# Recognition of a Por secretion sorting domain by a nanobody

A protein surface that mixes greasy and polar side chains poses two problems at once: a partner must cover the hydrocarbon closely, yet compensate any polar group it strips of water. The C-terminal sorting domain of a Por secretion system protein from Raineya orbicola offered such a surface, formed by β-strands and their adjoining loops.

Target sequence: MYNPVLENWAVERVYPNPAQNKANIDLVALFDENYTIKLFNLQGIEMYEQKGSINKGFNQIEVQFGNNLPKGTYLLLLTTPSQMYQHKLIVQ

Starting nanobody: QVQLVESGGGLVQPGGRLRLSCAASGFTGPIVLMQWYRQSPGTERELVAAIIIASGSTDYGDSVKGRFTISRDNAKTTVYLEMNSLKPEDTATYYCSAVTFEGQYWGRGTQVTVSS

Backbone model:
């Protein structure tokens, strides 16, 4: 196995997908950090933003994008100063 | 084939400036985000700067705010990192990254060395 780069946090899952008005991100973190979550549509336009805190240990982040988001496919980006994670999210 | 090619690295004295470029080619869908990361041997990778390609919105790591500027060309296929007031601590391999709906892609990196 190739020796991976050390990560400060890792996402375990994103659910439900498809989602209606919210989704959850389960992740485990080694350190406290502040996060930003953004949803982009298929044209790369930012449609939603949420900020919050990651605590050391297990986290469940509720992404509360609400009913204002048109139905469709989005790219979910979760970022902190140290790293980022992306996920394809379908909103129904 | 997808490629990200960094250029513009080199040796510079403290207080100096450099401009890095990252040229993207071979992508079949839109690039959402382009980023610069840096890493020195034995350290963790650090996000330096990011730009949302459609809007031009930018963000920066705390250690480079006010000194570095990320920008993009009009064709949205090349991003730049203008590095001013360089410090020995900025010595690293700088990697370009692109994020699409299909995944995250990386360049091979360009070396920046800040030394007397």
């Amino acid at each position: 196995m190739y020796n991976p780069v050390l990560e400060n946090w890792a996402v375990e899952r994103v659910y439900p997908n498809p989602a209606q008005n919210k989704a959850n991100i389960d992740l485990v973190a080694l350190f406290d950090e502040n996060y930003t979550i953004k949803l982009f549509n298929l044209q790369g336009i930012e449609m939603y933003e949420q900020k919050g805190s990651i605590n050391k240990g297990f986290n469940q982040i509720e992404v509360q994008f609400g009913n204002n988001l048109p139905k469709g496919t989005y790219l979910l980006l979760l970022t902190t100063p140290s790293q980022m994670y992306q996920h394809k999210l379908i909103v129904q | 084939q997808v490629q990200l090619v960094e250029s513009g690295g080199g040796l510079v004295q403290p207080g100096g400036r450099l401009r890095l470029s990252c040229a993207a080619s071979g992508f079949t869908g839109p690039i959402v985000l382009m980023q610069w990361y840096r890493q020195s041997p034995g350290t963790e990778r650090e996000l330096v700067a990011a730009i949302i390609i459609a809007s031009g919105s930018t963000d920066y790591g705390d250690s480079v705010k006010g000194r570095f500027t990320i920008s993009r060309d009009n064709a949205k296929t090349t991003v730049y990192l203008e590095m001013n007031s360089l410090k020995p601590e900025d010595t690293a391999t700088y990697y370009c990254s692109a994020v699409t709906f299909e995944g995250q892609y990386w360049g091979r990196g360009t070396q920046v060395t800040v030394s007397s």

Residues are numbered sequentially along each chain, not by an antibody scheme. All structures and effects on binding were computed, and should be read as plausible estimates rather than measurements. Every substitution was in the nanobody, and each mutant was compared with the template, the best design up to that point.

## 1. V32Q

V32Q made predicted binding much weaker. In the template, this CDR1 valine lay against target F40 and L75, whereas the mutant could not be placed with confidence. A longer, polar side chain probably suited that hydrophobic patch poorly.

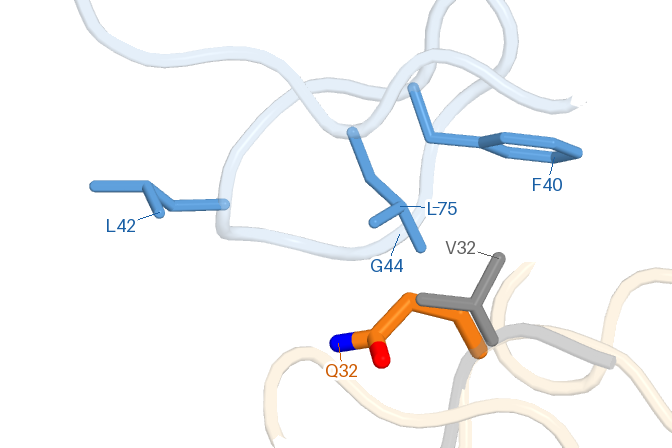
V32Q beside target F40, L42, G44 and L75, with the old side chain gray, the new one orange and target residues blue. Each close-up shows one of several predicted models, with close polar atoms joined by dashes; the text counts only contacts that most of the models share.

## 2. F101Q

The F101Q mutant's modelled grip was far looser than the template's. The phenylalanine, in CDR3, had nestled among target N41, L42, Y74 and L75. With glutamine no reliable complex emerged, suggesting that a flexible amide could not replace the broad nonpolar ring.

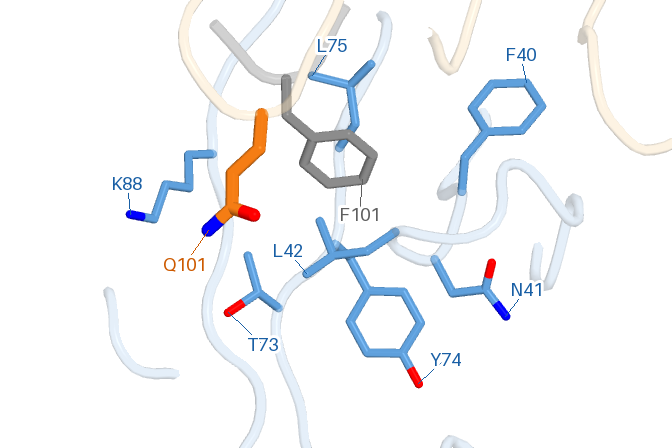
F101Q near target N41, L42, Y74 and L75.

## 3. A54L and F101Y

With A54L and F101Y set against the template, the predicted advantage lay heavily with the template. Binder A54, in CDR2, had only grazed target Q43 and G44, while tyrosine added a hydroxyl to the well-packed ring at 101. The mutant's orientation was uncertain, and either change could have been responsible.

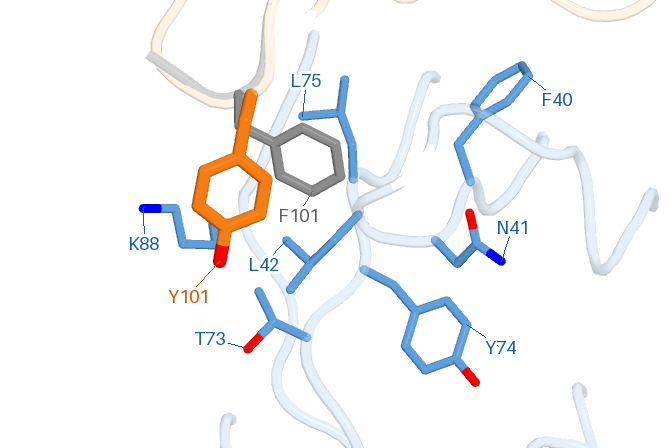
F101Y laid onto the template's pose, near target L42, Y74 and L75.

## 4. F101D

Once F101D was in the sequence, expected affinity was much lower, and no dependable binding mode was found. Aspartate removed the ring and presumably asked target L42 and L75 to accept a charge, which is costly to take out of water.

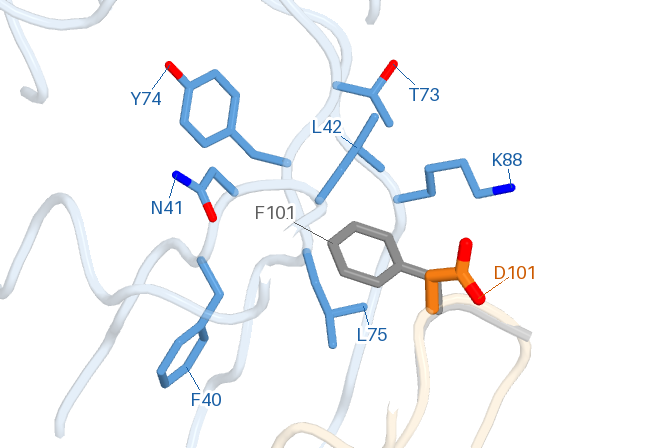
F101D laid onto the template's pose, near target N41, L42, Y74 and L75.

## 5. L33E

Once L33E was introduced, the computed interaction strengthened. The CDR1 leucine had scarcely reached target L77, whereas glutamate formed a salt bridge with target K38. Binder V32, E44 and R45 also gained packing against target G44, F31 and V5, respectively, so the benefit may have reflected broader reseating as well as the ion pair. This mutant became the template.

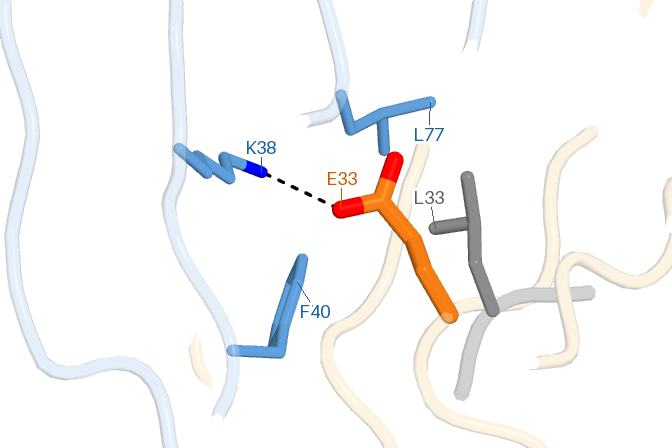
L33E with target K38, F40 and L77.

## 6. I52M and F101R

I52M with F101R made predicted binding far weaker, leaving the nanobody without a trustworthy placement. Binder I52, in CDR2, had rested on target K38, F40 and E46. The earlier results pointed to loss of the binder's F101 ring as the likely cause, although methionine's effect was not tested separately.

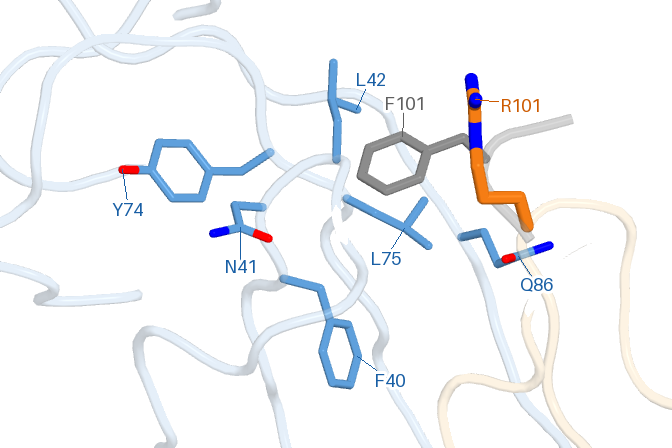
F101R near target N41, L42, Y74 and L75.

## 7. P30L

The P30L mutant's modelled grip was tighter than before. Proline in CDR1 had made only glancing contact with target L42, while leucine packed against target Q43. Better reach to this loop, or release of proline's backbone constraint, may have helped. The substitution was retained.

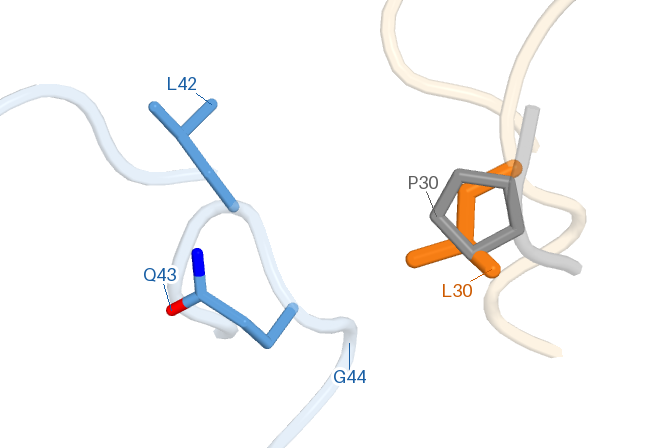
P30L beside target L42, Q43 and G44.

## 8. I52Q and Q104F

I52Q plus Q104F held the predicted advantage over the template. Binder Q52 kept isoleucine's packing on target F40 and added a hydrogen bond to target E46, a natural partner for an amide.

In CDR3, Q104 had touched target M84 and made a backbone hydrogen bond with target Q86; phenylalanine instead spread across target L77, M84, Y85 and Q86. Binder V99 also gained contact with target L75. Neither substitution could be credited alone, and both were carried forward.

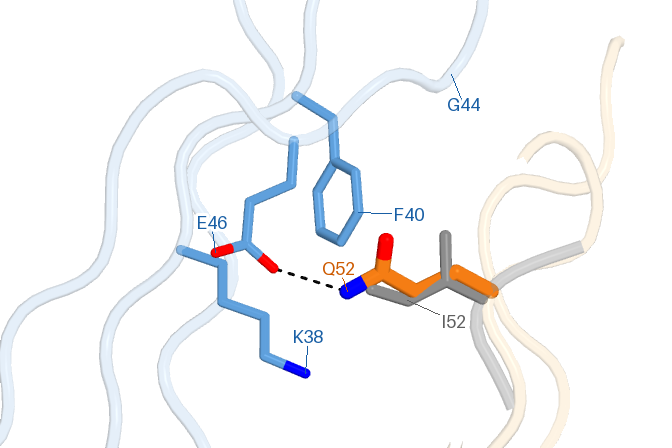
I52Q with target K38, F40 and E46.

## 9. F104Y

With F104Y in the sequence, expected affinity was about the same. Tyrosine stayed on target M84 and Q86 but lost phenylalanine's contacts with target L77 and Y85, which therefore seemed dispensable. The template kept F104.

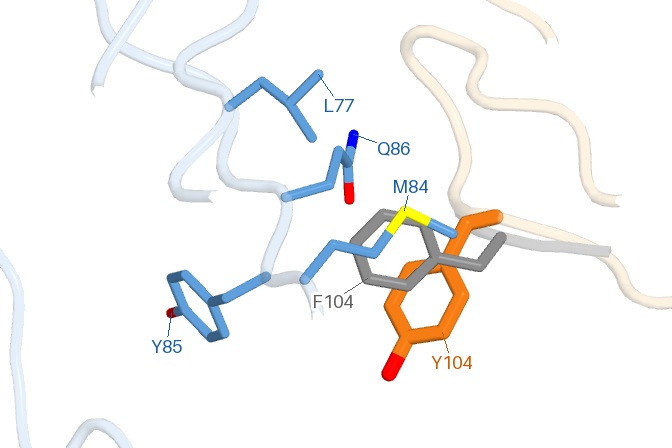
F104Y with target L77, M84, Y85 and Q86.

## 10. E33D and E102F

Once E33D and E102F were introduced, the computed interaction weakened. Aspartate, one methylene shorter than glutamate, lost the salt bridge to target K38 and merely brushed target L77. At CDR3 position 102, glutamate had skimmed target Q86 and K88, and phenylalanine only skimmed Q86. Binder V99 also left target L75. Shorter reach at 33 was a plausible, but unisolated, cause.

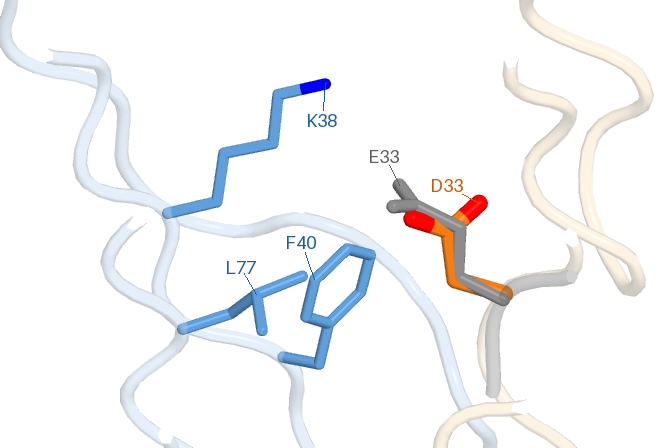
E33D with target K38, F40 and L77.

## 11. F101I, G103A and Y105P

F101I, G103A and Y105P together made predicted binding much weaker. Of phenylalanine's partners, target N41, L42, Y74, L75 and K88, isoleucine retained only L42. Binder A103 made a backbone hydrogen bond with target Q86, which glycine had hardly touched, but binder V99 lost target L75. Neither residue at 105 engaged the target steadily. The missing ring probably dominated, though proline may also have distorted CDR3.

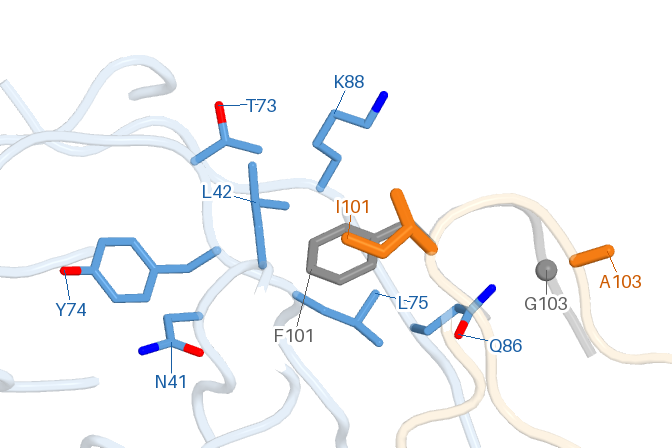
F101I and G103A near target L42, Y74, L75 and Q86.

## 12. T100D

The T100D mutant's modelled grip was hardly tighter or looser than before. Both residues hydrogen-bonded to target Q86 through the CDR3 backbone, which may explain why the side chain mattered little. Binder V99 exchanged target M84 for Q86, and binder A54 settled against target G44. The template stood.

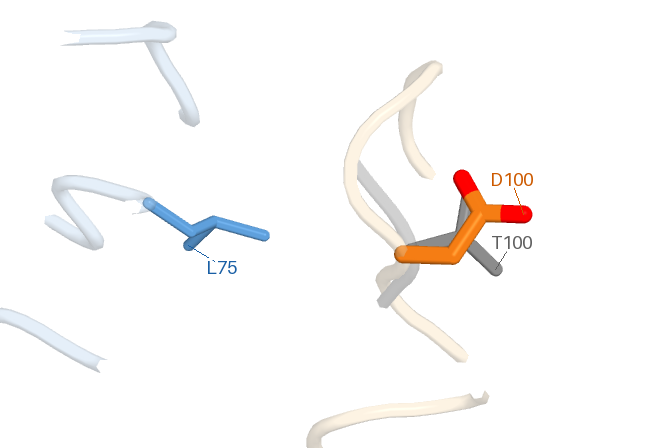
T100D with target L75.

## 13. E33R, F104L and Y105W

For E33R, F104L and Y105W against the template, the predicted advantage went to the mutant. Arginine gave up the salt bridge to target K38 and packed on target L77, as its long aliphatic stem allows; K38 now hydrogen-bonded to binder Q52. Leucine at 104 kept target M84 and Q86 but not L77 or Y85. Tryptophan at 105, like tyrosine, made no lasting contact.

Elsewhere, binder E44 gained target L6, binder R45 lost a hydrogen bond to the backbone of target S82, and binder V99 lost target M84. These exchanges did not clearly explain the gain, but showed that the salt bridge was not essential. All three substitutions entered the template.

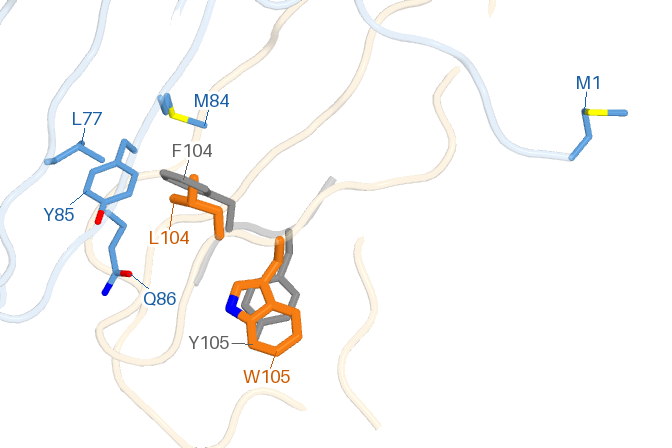
F104L and Y105W with target L77, M84, Y85 and Q86.

## 14. F101L

With F101L in the sequence, expected affinity was far lower. Leucine still met target L42 and L75, but lost target N41, T73, Y74 and K88 and the backbone hydrogen bond to target Q86. Binder E44 and V99 also lost packing. Hydrophobicity alone appeared insufficient without the ring's size and flat shape.

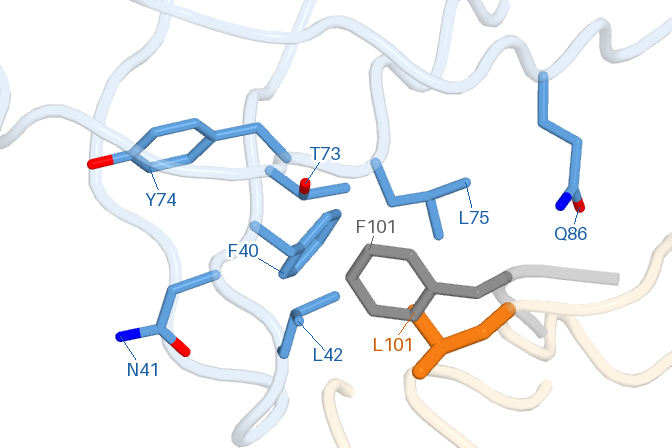
F101L among target N41, L42, T73, Y74 and L75.

## 15. L30T

Once L30T was introduced, the computed interaction persisted essentially unaltered. Threonine traded leucine's packing on target Q43 for a hydrogen bond to the backbone of target L42, while binder V32 and E44 lost target G44 and L6, respectively. Either polar or nonpolar contact apparently served at this loop. The template kept L30.

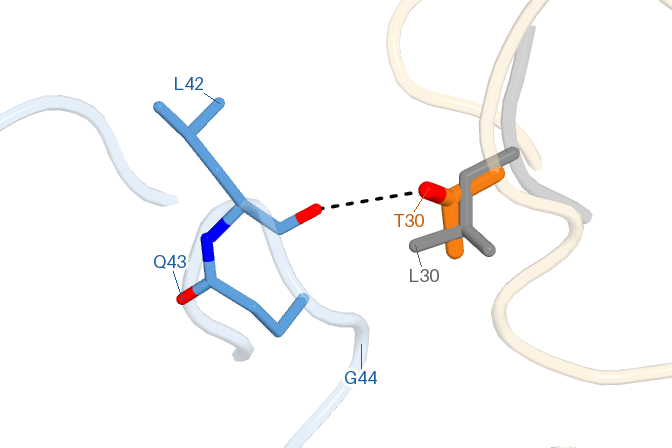
L30T beside target L42, Q43 and G44.

## 16. F101Y

F101Y alone made predicted binding much weaker. Tyrosine preserved packing on target L42, Y74 and L75 and the backbone bond to target Q86, but lost target N41, T73 and K88. A new hydrogen bond from binder E44 to target N8 did not compensate. The site probably lacked room or a partner for the hydroxyl, which could also account for mutant 3.

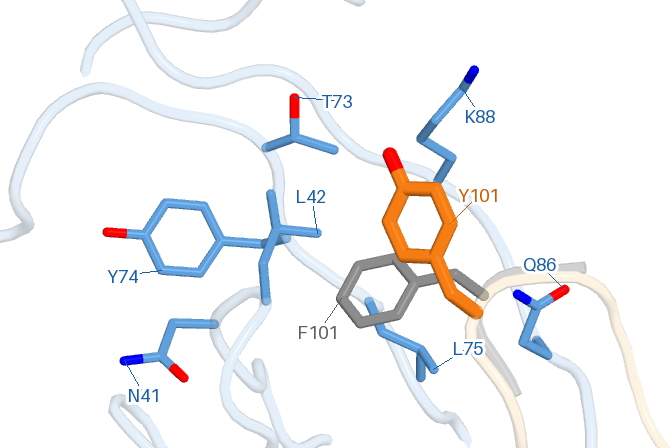
F101Y among target N41, L42, T73, Y74, L75 and K88.

## 17. Q52I and L104R

With Q52I and L104R, the modelled grip was far looser than before. Isoleucine remained on target F40 but could not reproduce glutamine's hydrogen bonds to target K38 and E46. Arginine kept leucine's contacts with target M84 and Q86 and added a hydrogen bond to the M84 backbone. Binder V99 regained target M84, while binder V32 lost target G44. Unpaired target charges, or a new charge beside methionine, could each have contributed to the loss.

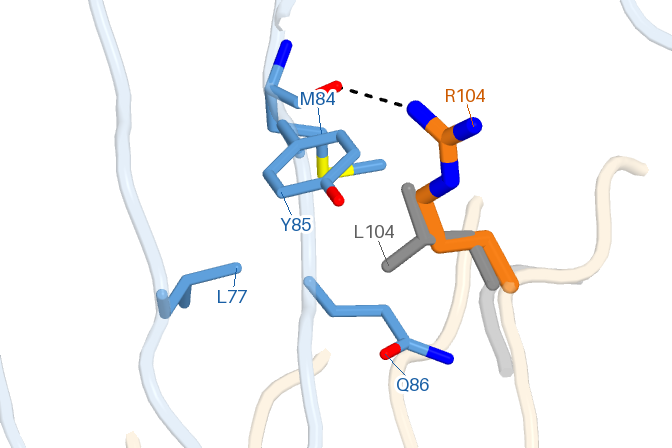
L104R with target L77, M84, Y85 and Q86.

## What the target wanted from a binder

Mutant 13 was the best design, differing from the start by P30L, L33R, I52Q, Q104L and Y105W. Its predicted binding was far stronger than the starting nanobody's, and its interface was modelled with confidence.

Final nanobody: QVQLVESGGGLVQPGGRLRLSCAASGFTGLIVRMQWYRQSPGTERELVAAIQIASGSTDYGDSVKGRFTISRDNAKTTVYLEMNSLKPEDTATYYCSAVTFEGLWWGRGTQVTVSS

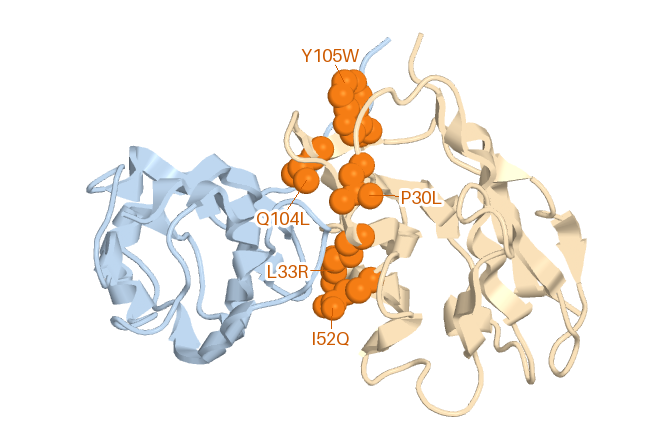
The final complex, with the target pale blue, the binder pale orange and side chains that differ from the start as orange spheres.

Above all, the predictions favored phenylalanine at binder position 101, among target L42, Y74, L75 and their neighbors. They also favored the small, nonpolar valine over glutamine at 32, against target F40 and L75. Around this core, the better designs placed an amide at binder 52 toward target K38 and E46, a long side chain at 33 reaching target K38 or L77, and leucine or an aromatic ring at 104 over target M84, although the choices at 52 and 104 arose in combined mutants. Binder position 30 accepted leucine or threonine, and 100 accepted threonine or aspartate. Framework residues, including binder Y37 and W106 on target M84, extended the interface.

The predictions argued against every replacement tried for binder F101, even tyrosine, and against polarity at 32. Less certainly, they discouraged aspartate at 33 and the pairing of isoleucine at 52 with arginine at 104.